# Refining a minibinder against a DUF222 domain-containing protein

The target is a DUF222 domain-containing protein from Bacteria candidate phyla.

Target sequence: MSAEERRVRWAVTGRTESPRDFRWAEQVARVEDAVVGGDATAMLRTWQAACLEALGSQQWEPMIAVGDAALRVGRATGFTIAFEAKARQAYHVALFRAHKQVSLEGIRRAAGGFDQVGDREVAEQALRLAQGLAERHGLGAPRLP

Starting binder: SLTVKEKLQKFLEENEDSDEFDGLSREFLKKLNDEEKFEVFYELFEIIEKTSDKEVLEVILKFLKVASDVYKSRWAKAHIEYLMIAAREKLAQ

Modelled complex:
């Protein structure tokens, strides 16, 4: 393999699939309806659909919503360990996307998610990242421009 | 000067076939502060998400196994575990 081929192989280029308009909020609402209805099969199915829409959105907000929904499904079904694992995966994606977007709100929301599932060290690390980003980008208060 | 992202990409590009990959990975990882560790985890997440190359995923798994040996904090291990799960799931596709 040539050096140029190897360079292309490892490069993360800006050429990703364009984000599509996904109705992730509608899909999350369907998860909530399934929870109210007490239908465990519907909860699993709708959660998976909502998660796919959230992943496709390329945004952090849907991943927070899907993580929170996973926790509600876990409580309603009794599959708490499995759905806490799914929530952790969603919050990880949210954290990475929020970091890329320099969204202090997104990082704080992801940290809240990790705290909910008992991953306090991850939550604390996320908050330290938020402080560092705020300082580097002149965000937060009080700060001079 | 090179960002942590650029340093990681060059490291992987230059060393993926090396018989000394594990040792070189260890030295790369030992030099990072906590913020740089997160940047490395973030870049690996980006590569895992975008790559269609199973050999890339296998190299990332080797690197993450070394990272798990080098980093003992619970927050670092949590990120490493997530990334290994993501890479393994994609390999299975």
């Amino acid at each position: 393999m040539s050096a140029e081929e190897r360079r292309v192989r490892w490069a993360v280029t800006g050429r990703t699939e364009s984000p599509r308009d996904f109705r992730w909020a509608e899909q999350v609402a369907r998860v909530e309806d399934a929870v109210v209805g007490g239908d465990a099969t519907a909860m699993l199915r709708t959660w998976q659909a909502a998660c796919l829409e959230a992943l496709g959105s390329q945004q952090w907000e849907p991943m927070i919503a899907v993580g929170d929904a996973a926790l509600r499904v876990g409580r309603a079904t009794g599959f708490t360990i499995a759905f806490e694992a799914k929530a952790r995966q969603a919050y990880h994606v949210a954290l990475f996307r929020a970091h890329k977007q320099v969204s202090l709100e997104g990082i704080r929301r992801a940290a809240g998610g990790f705290d909910q599932v008992g991953d306090r060290e991850v939550a604390e690390q996320a908050l330290r990242l938020a402080q560092g980003l705020a300082e580097r980008h002149g965000l937060g208060a009080p700060r001079l421009p | 000067s090179l960002t942590v992202k650029e340093k990681l990409q060059k490291f992987l590009e230059e060393n993926e076939d090396s018989d000394e990959f594990d040792g070189l990975s260890r030295e790369f990882l030992k030099k990072l502060n906590d913020e740089e560790k997160f940047e490395v985890f973030y870049e690996l997440f980006e590569i895992i998400e975008k790559t269609s190359d199973k050999e890339v995923l296998e190299v990332i798994l080797k690197f993450l196994k070394v990272a798990s040996d080098v980093y003992k904090s619970r927050w670092a291990k949590a990120h490493i575990e997530y990334l290994m799960i993501a890479a393994r799931e994609k390999l299975a596709q």

All structures and binding effects described here come from computation, not measurement.

## 1. Trp75Tyr + His79Gln

The first mutant carries Trp75Tyr + His79Gln. Predicted verdict: a large loss. In binder helix 5, Tyr75 keeps tryptophan's packing on target Val122 and Gln125 and adds Ala126 and Leu129. Gln79 rests on target Phe96 but lacks histidine's hydrogen bonds to His92 and Gln125. Losing those bonds may contribute, though either substitution could be responsible.

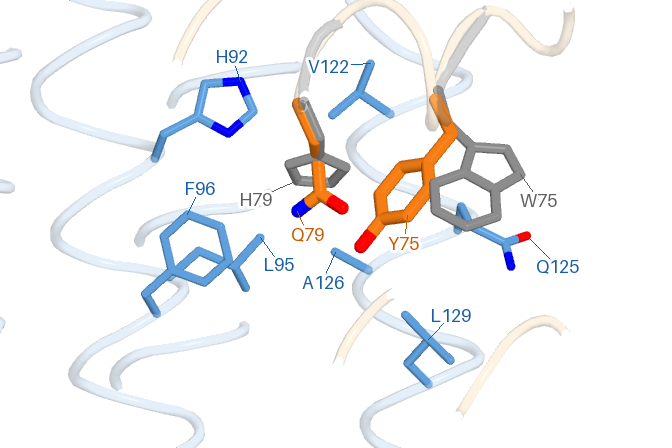
Trp75Tyr + His79Gln near target His92, Phe96, Val122 and Gln125, with old side chains gray, new ones orange and target residues blue. The close-ups each come from a single predicted structure, whose polar contacts are dashed; the description keeps to bonds found in a majority of the models.

## 2. Phe38Arg + Glu43Tyr

The binder bearing Phe38Arg + Glu43Tyr is predicted to greatly underperform the working design. Phe38, in helix 3, lies against target Leu95, Phe96, His99 and Leu129. Arginine keeps only Leu129 and hydrogen-bonds to Gln125. Tyr43 gains packing on target Val12 and a bond to the Trp10 backbone, but placing a charge on a largely hydrophobic patch probably costs more.

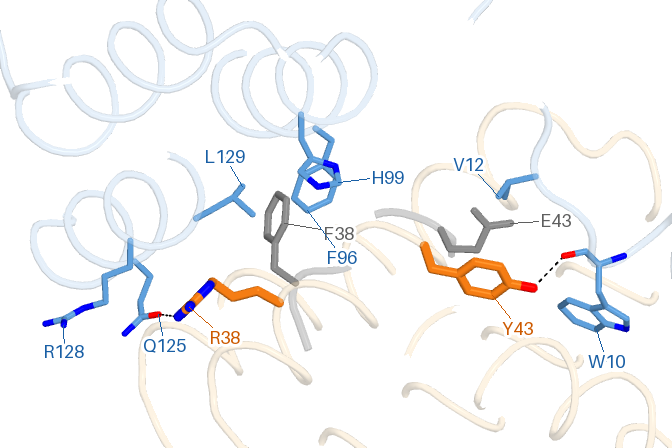
Phe38Arg + Glu43Tyr with target Trp10, Val12, Phe96, His99 and Leu129.

## 3. Phe41Trp + Phe45Ile

The binder is changed by Phe41Trp + Phe45Ile. What follows for predicted binding is severe impairment. Both phenylalanines pack on target Phe96 from helix 3, and Phe45 also meets Val93. The mutant cannot be placed reliably on the target, so its contacts are unknown. Bulkier tryptophan or β-branched isoleucine may spoil the fit.

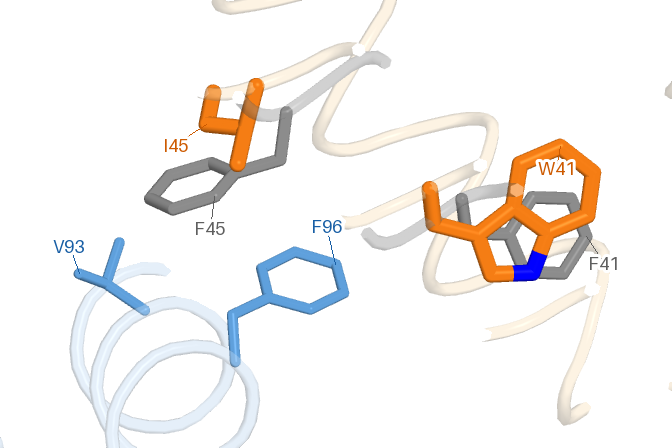
Phe41Trp + Phe45Ile with target Val93 and Phe96.

## 4. Glu13Lys + Tyr82Glu

Under Glu13Lys + Tyr82Glu, modelled binding is greatly impaired. In helix 1, Glu13 forms a salt bridge with target Arg7, whereas lysine brings a like charge against it. In helix 5, Tyr82 covers target Gln89, His92, Val93 and Phe96, while glutamate reaches only His92. Either new charge may be poorly suited to its surroundings.

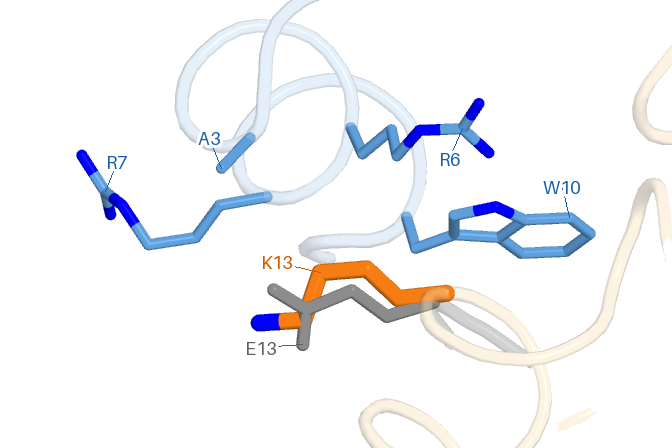
Glu13Lys with target Arg6, Arg7 and Trp10.

## 5. Glu16Ser + Tyr82Asn

Against the working design, Glu16Ser + Tyr82Asn is predicted to leave a far poorer binder. Loop residue Glu16 forms salt bridges with target Arg6 and Arg9 and a hydrogen bond with Trp10. Short, neutral serine retains only packing on Trp10. Asn82 also loses target Val93 and Phe96, so the damage cannot be assigned to one site.

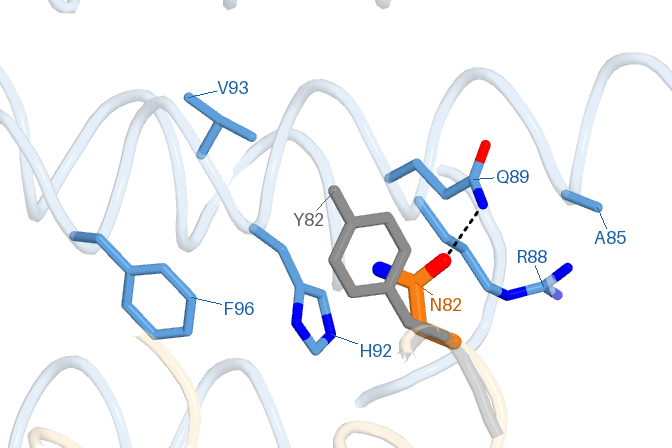
Tyr82Asn with target Gln89, His92, Val93 and Phe96.

## 6. Tyr42Gln + Ala78Ser

With Tyr42Gln + Ala78Ser, the predicted interface is better than that of the working design. Tyr42, in helix 3, packs on target Phe96, His99 and Lys100. Glutamine still packs on Phe96 and Lys100, and its amide hydrogen-bonds to His99 and the Phe96 backbone. In helix 5, Ser78 bonds to target His92, which alanine only grazes. Either set of bonds could help, and both substitutions enter the working design.

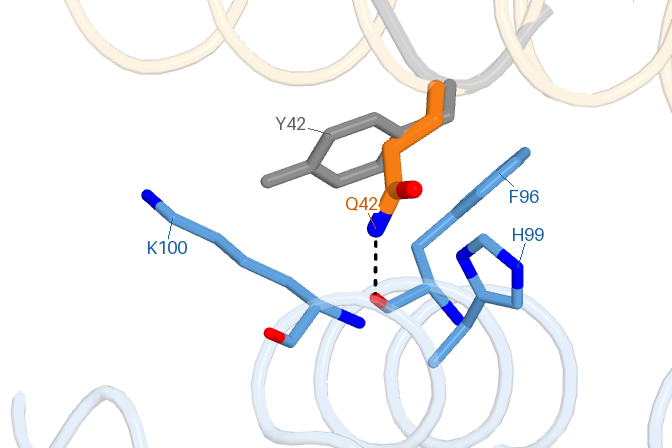
Tyr42Gln with target Phe96, His99 and Lys100.

## 7. Glu35Gln + Phe45Tyr

This mutant carries Glu35Gln + Phe45Tyr. Predicted verdict: neutral. Removing the charge at position 35 of helix 3 breaks a salt bridge with target Arg136, while Tyr45 packs on target Val93 and Phe96 as phenylalanine does. The bridge appears dispensable and the extra hydroxyl tolerated. The working design stays as it is.

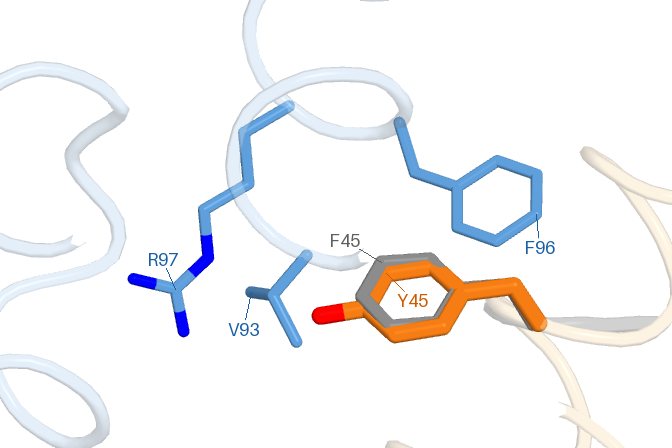
Phe45Tyr with target Val93, Phe96 and Arg97.

## 8. Arg74Tyr + Tyr82Trp

The binder bearing Arg74Tyr + Tyr82Trp is expected to perform like the working design. In helix 5, Tyr74 trades arginine's salt bridge with target Asp119 for a hydrogen bond, keeps Glu121 and adds Val122. Trp82 covers the same target residues as tyrosine. The surface seems to accept the larger ring without rewarding it, and neither substitution is kept.

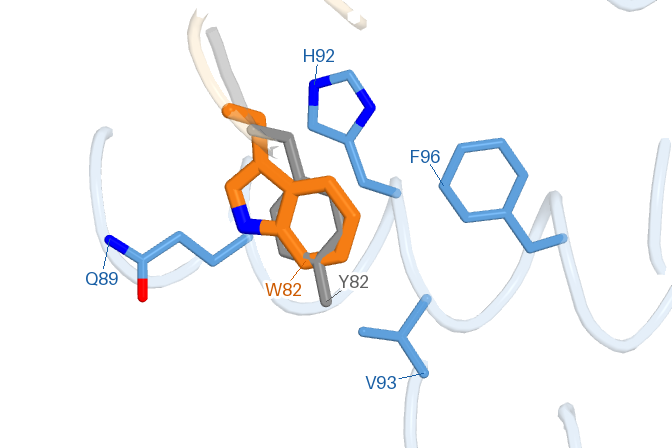
Tyr82Trp with target Gln89, His92, Val93 and Phe96.

## 9. Phe45Leu + Arg74Lys

The binder is changed by Phe45Leu + Arg74Lys. No net effect on binding is predicted, so the pair is set aside. Leu45 loses target Val93 but stays on Phe96, suggesting that this position needs no aromatic ring. Lys74 still packs on target Glu121, and giving up the Asp119 salt bridge again has no evident cost.

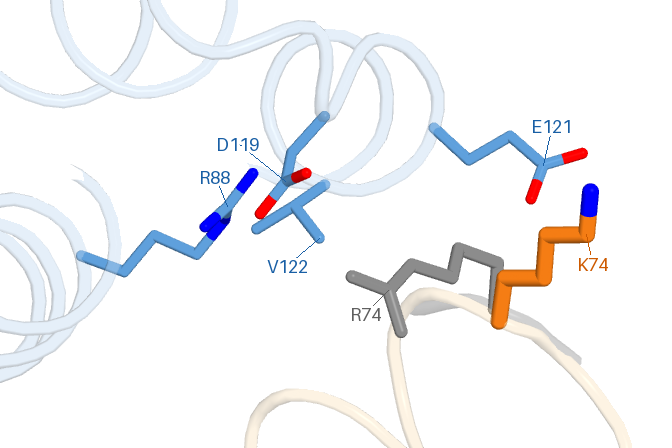
Arg74Lys with target Asp119, Glu121 and Val122.

## 10. Asp17Leu + Leu83Phe

Under Asp17Leu + Leu83Phe, computed binding is preserved. Loop residue Asp17 pairs with target Arg6, whereas leucine finds no lasting partner. In helix 5, Phe83 packs on target Phe96 just as leucine does. Either hydrophobic side chain seems to serve there, and the working design is unchanged.

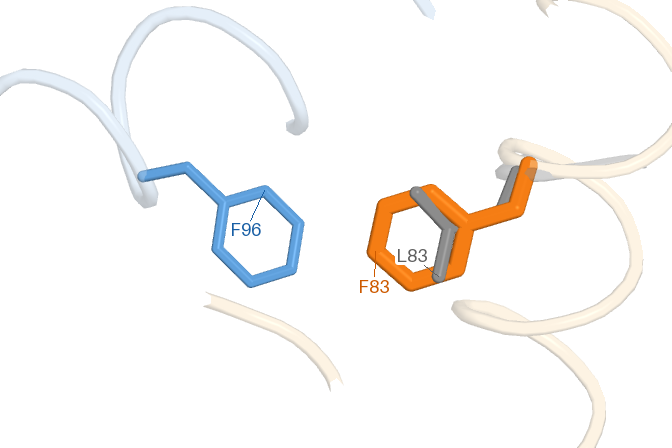
Leu83Phe with target Phe96.

## 11. Glu43Asn + Glu49Ile

Against the working design, Glu43Asn + Glu49Ile is predicted to leave binding about the same. In helix 3, Glu43 only brushes target Val12, while Glu49 forms a salt bridge with Arg97. Neither replacement holds a steady contact. The bridge may be worth little, as is common where water competes for charged groups. The mutant is not adopted.

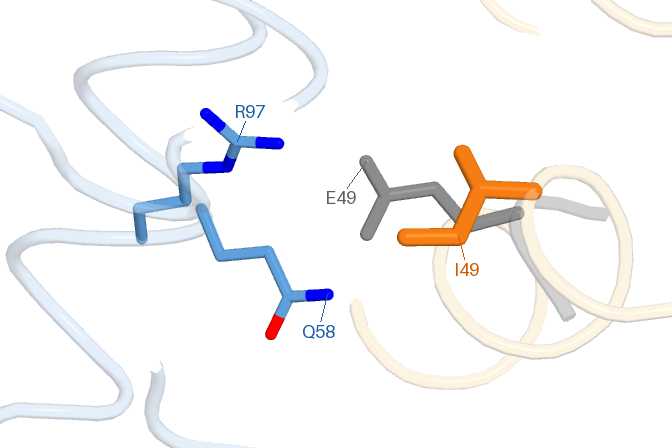
Glu49Ile with target Gln58 and Arg97.

## 12. Glu13Trp + Tyr82Gln

With Glu13Trp + Tyr82Gln, the predicted interface is about equal to that of the working design, which is retained. Trp13 loses the salt bridge with target Arg7 but spreads across Ala3, Arg6, Arg7 and Trp10. Gln82 keeps target Gln89 and His92 while losing Val93 and Phe96. The broader packing at 13 may offset that loss, or the ring at 82 may matter less than mutants 4 and 5 suggest.

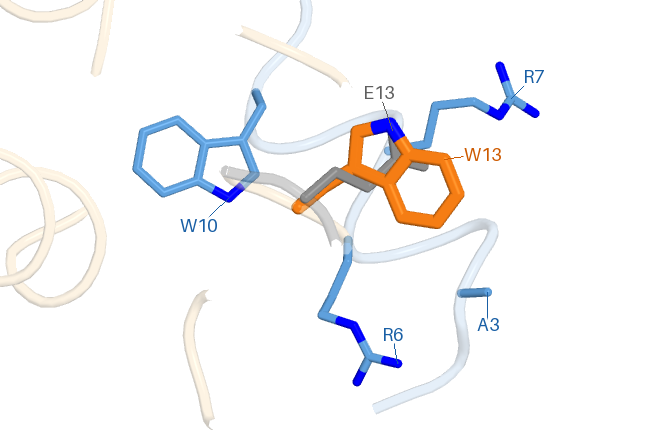
Glu13Trp with target Ala3, Arg6, Arg7 and Trp10.

## 13. Gln42Glu + Glu46Asp

This mutant carries Gln42Glu + Glu46Asp. Predicted verdict: neutral, so neither is kept. Glu42 still hydrogen-bonds to target His99, but its backbone partner shifts from Phe96 to Lys100, consistent with a carboxylate that accepts hydrogen bonds but cannot donate them. One helical turn away, the shorter Asp46 maintains the salt bridge with target Lys100.

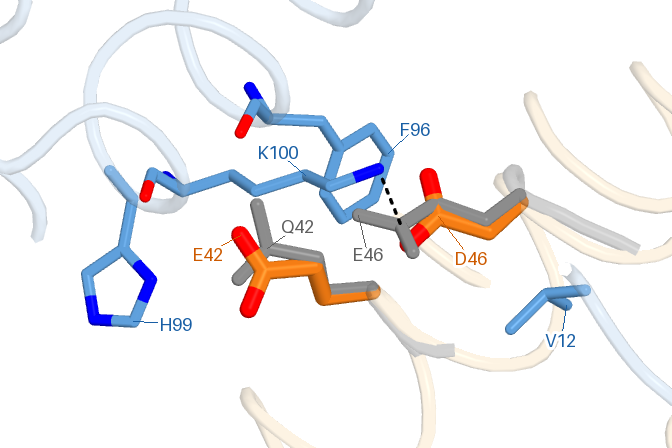
Gln42Glu + Glu46Asp with target Val12, Phe96, His99 and Lys100.

## 14. Gln9Phe + Ser78Ala

The binder bearing Gln9Phe + Ser78Ala is predicted to outperform the working design, and both substitutions are carried forward. In helix 1, Gln9 skims target Trp10, Ala11 and Val12, while phenylalanine only skims Trp10. Restoring Ala78 removes the hydrogen bond to target His92. These contacts do not explain the gain, but they suggest that the serine's bond is unnecessary.

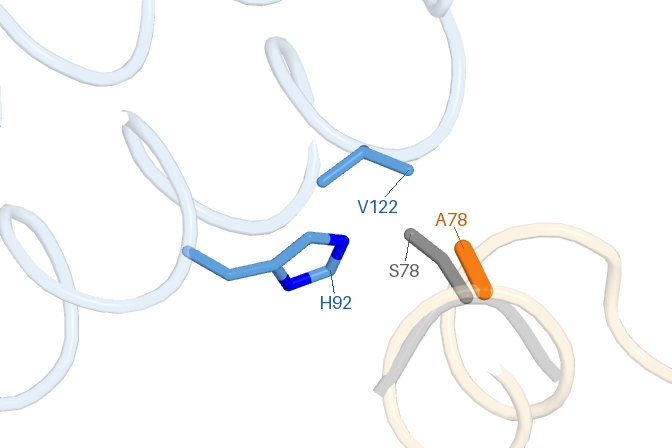
Ser78Ala with target His92 and Val122.

## 15. Glu46Leu + Asp53Gln

The binder is changed by Glu46Leu + Asp53Gln. The predicted result is no net effect, and the working design stands. Leu46 gives up the salt bridge with target Lys100 but still packs against it, plausibly along lysine's hydrocarbon stem. Loop position 53 makes only glancing contact with target Arg9 as either aspartate or glutamine.

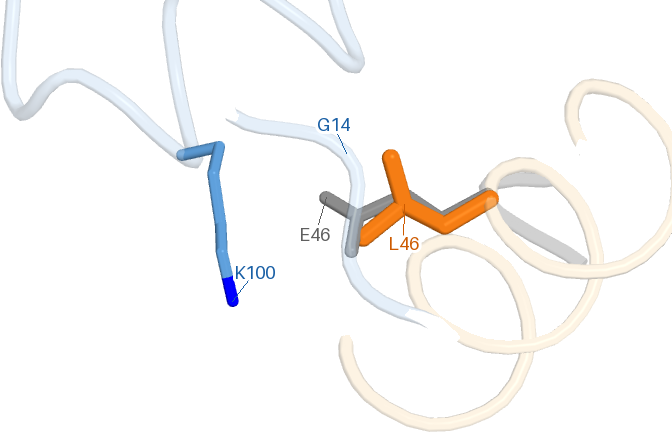
Glu46Leu with target Gly14 and Lys100.

## 16. Glu16Asp + Glu49Lys

Under Glu16Asp + Glu49Lys, predicted binding is impaired, and the pair is dropped. Asp16 keeps the bonds to target Arg9 and Trp10 and adds a salt bridge with Arg6, but no longer packs on Trp10. Lys49 trades the bridge with target Arg97 for a hydrogen bond to Gln58. Since mutant 11 tolerates losing that bridge, the new positive charge or the shorter side chain at 16 is a likelier cause.

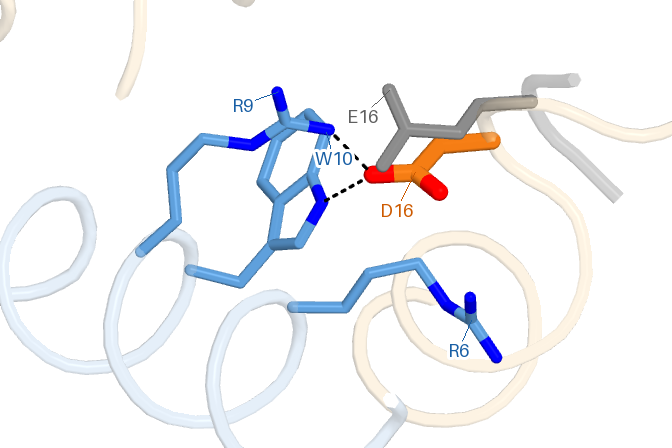
Glu16Asp with target Arg6, Arg9 and Trp10.

## The final design

The best design overall is mutant 14, which differs from the start by Gln9Phe + Tyr42Gln. It is predicted to bind far better than the starting binder, with a confidently modelled interface.

Final binder: SLTVKEKLFKFLEENEDSDEFDGLSREFLKKLNDEEKFEVFQELFEIIEKTSDKEVLEVILKFLKVASDVYKSRWAKAHIEYLMIAAREKLAQ

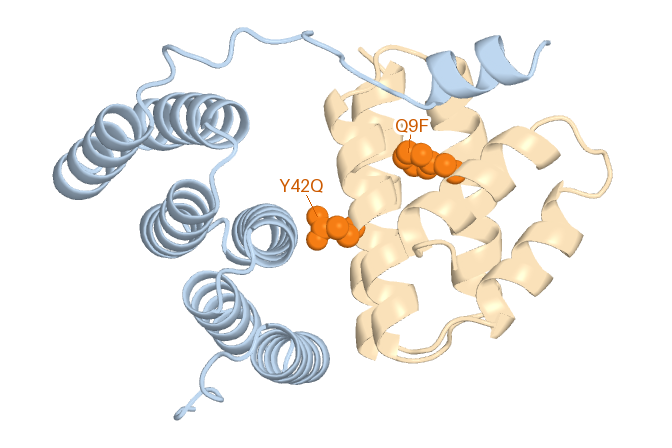
The final complex, with the target pale blue, the binder pale orange and the side chains that differ from the start as orange spheres.

## What this target wants from a binder

The predictions favor hydrophobic cover around target Phe96, supplied by binder Phe38, Phe41, Phe45 and Leu83. Tyrosine or leucine is tolerated at 45, and phenylalanine at 83. Beside this patch, binder position 42 suits glutamine or glutamate, which can hydrogen-bond to target His99 and the nearby backbone. Helix 5 adds Trp75 against target Val122 and Gln125, His79 bonded to His92 and Gln125, and tyrosine or tryptophan at 82, although glutamine passes there alongside Trp13.

A second patch centers on target Trp10, surrounded by binder Leu12, Ile47, Val56, Val59 and Ile60, all untested. Binder Glu16 and Glu55 pair with the neighboring target Arg9. Phe9 belongs to the best design, but its role is unclear. Salt bridges from binder positions 17, 35, 46, 49 and 74 each appear expendable.

The predictions disfavor arginine at binder position 38, lysine at 13 or 49 near the target's arginines, a shortened side chain at 16, and glutamate or asparagine at 82. They also disfavor the pairs Phe41Trp + Phe45Ile and Trp75Tyr + His79Gln. Because every mutant changes two positions, these cautions about individual residues remain inferences.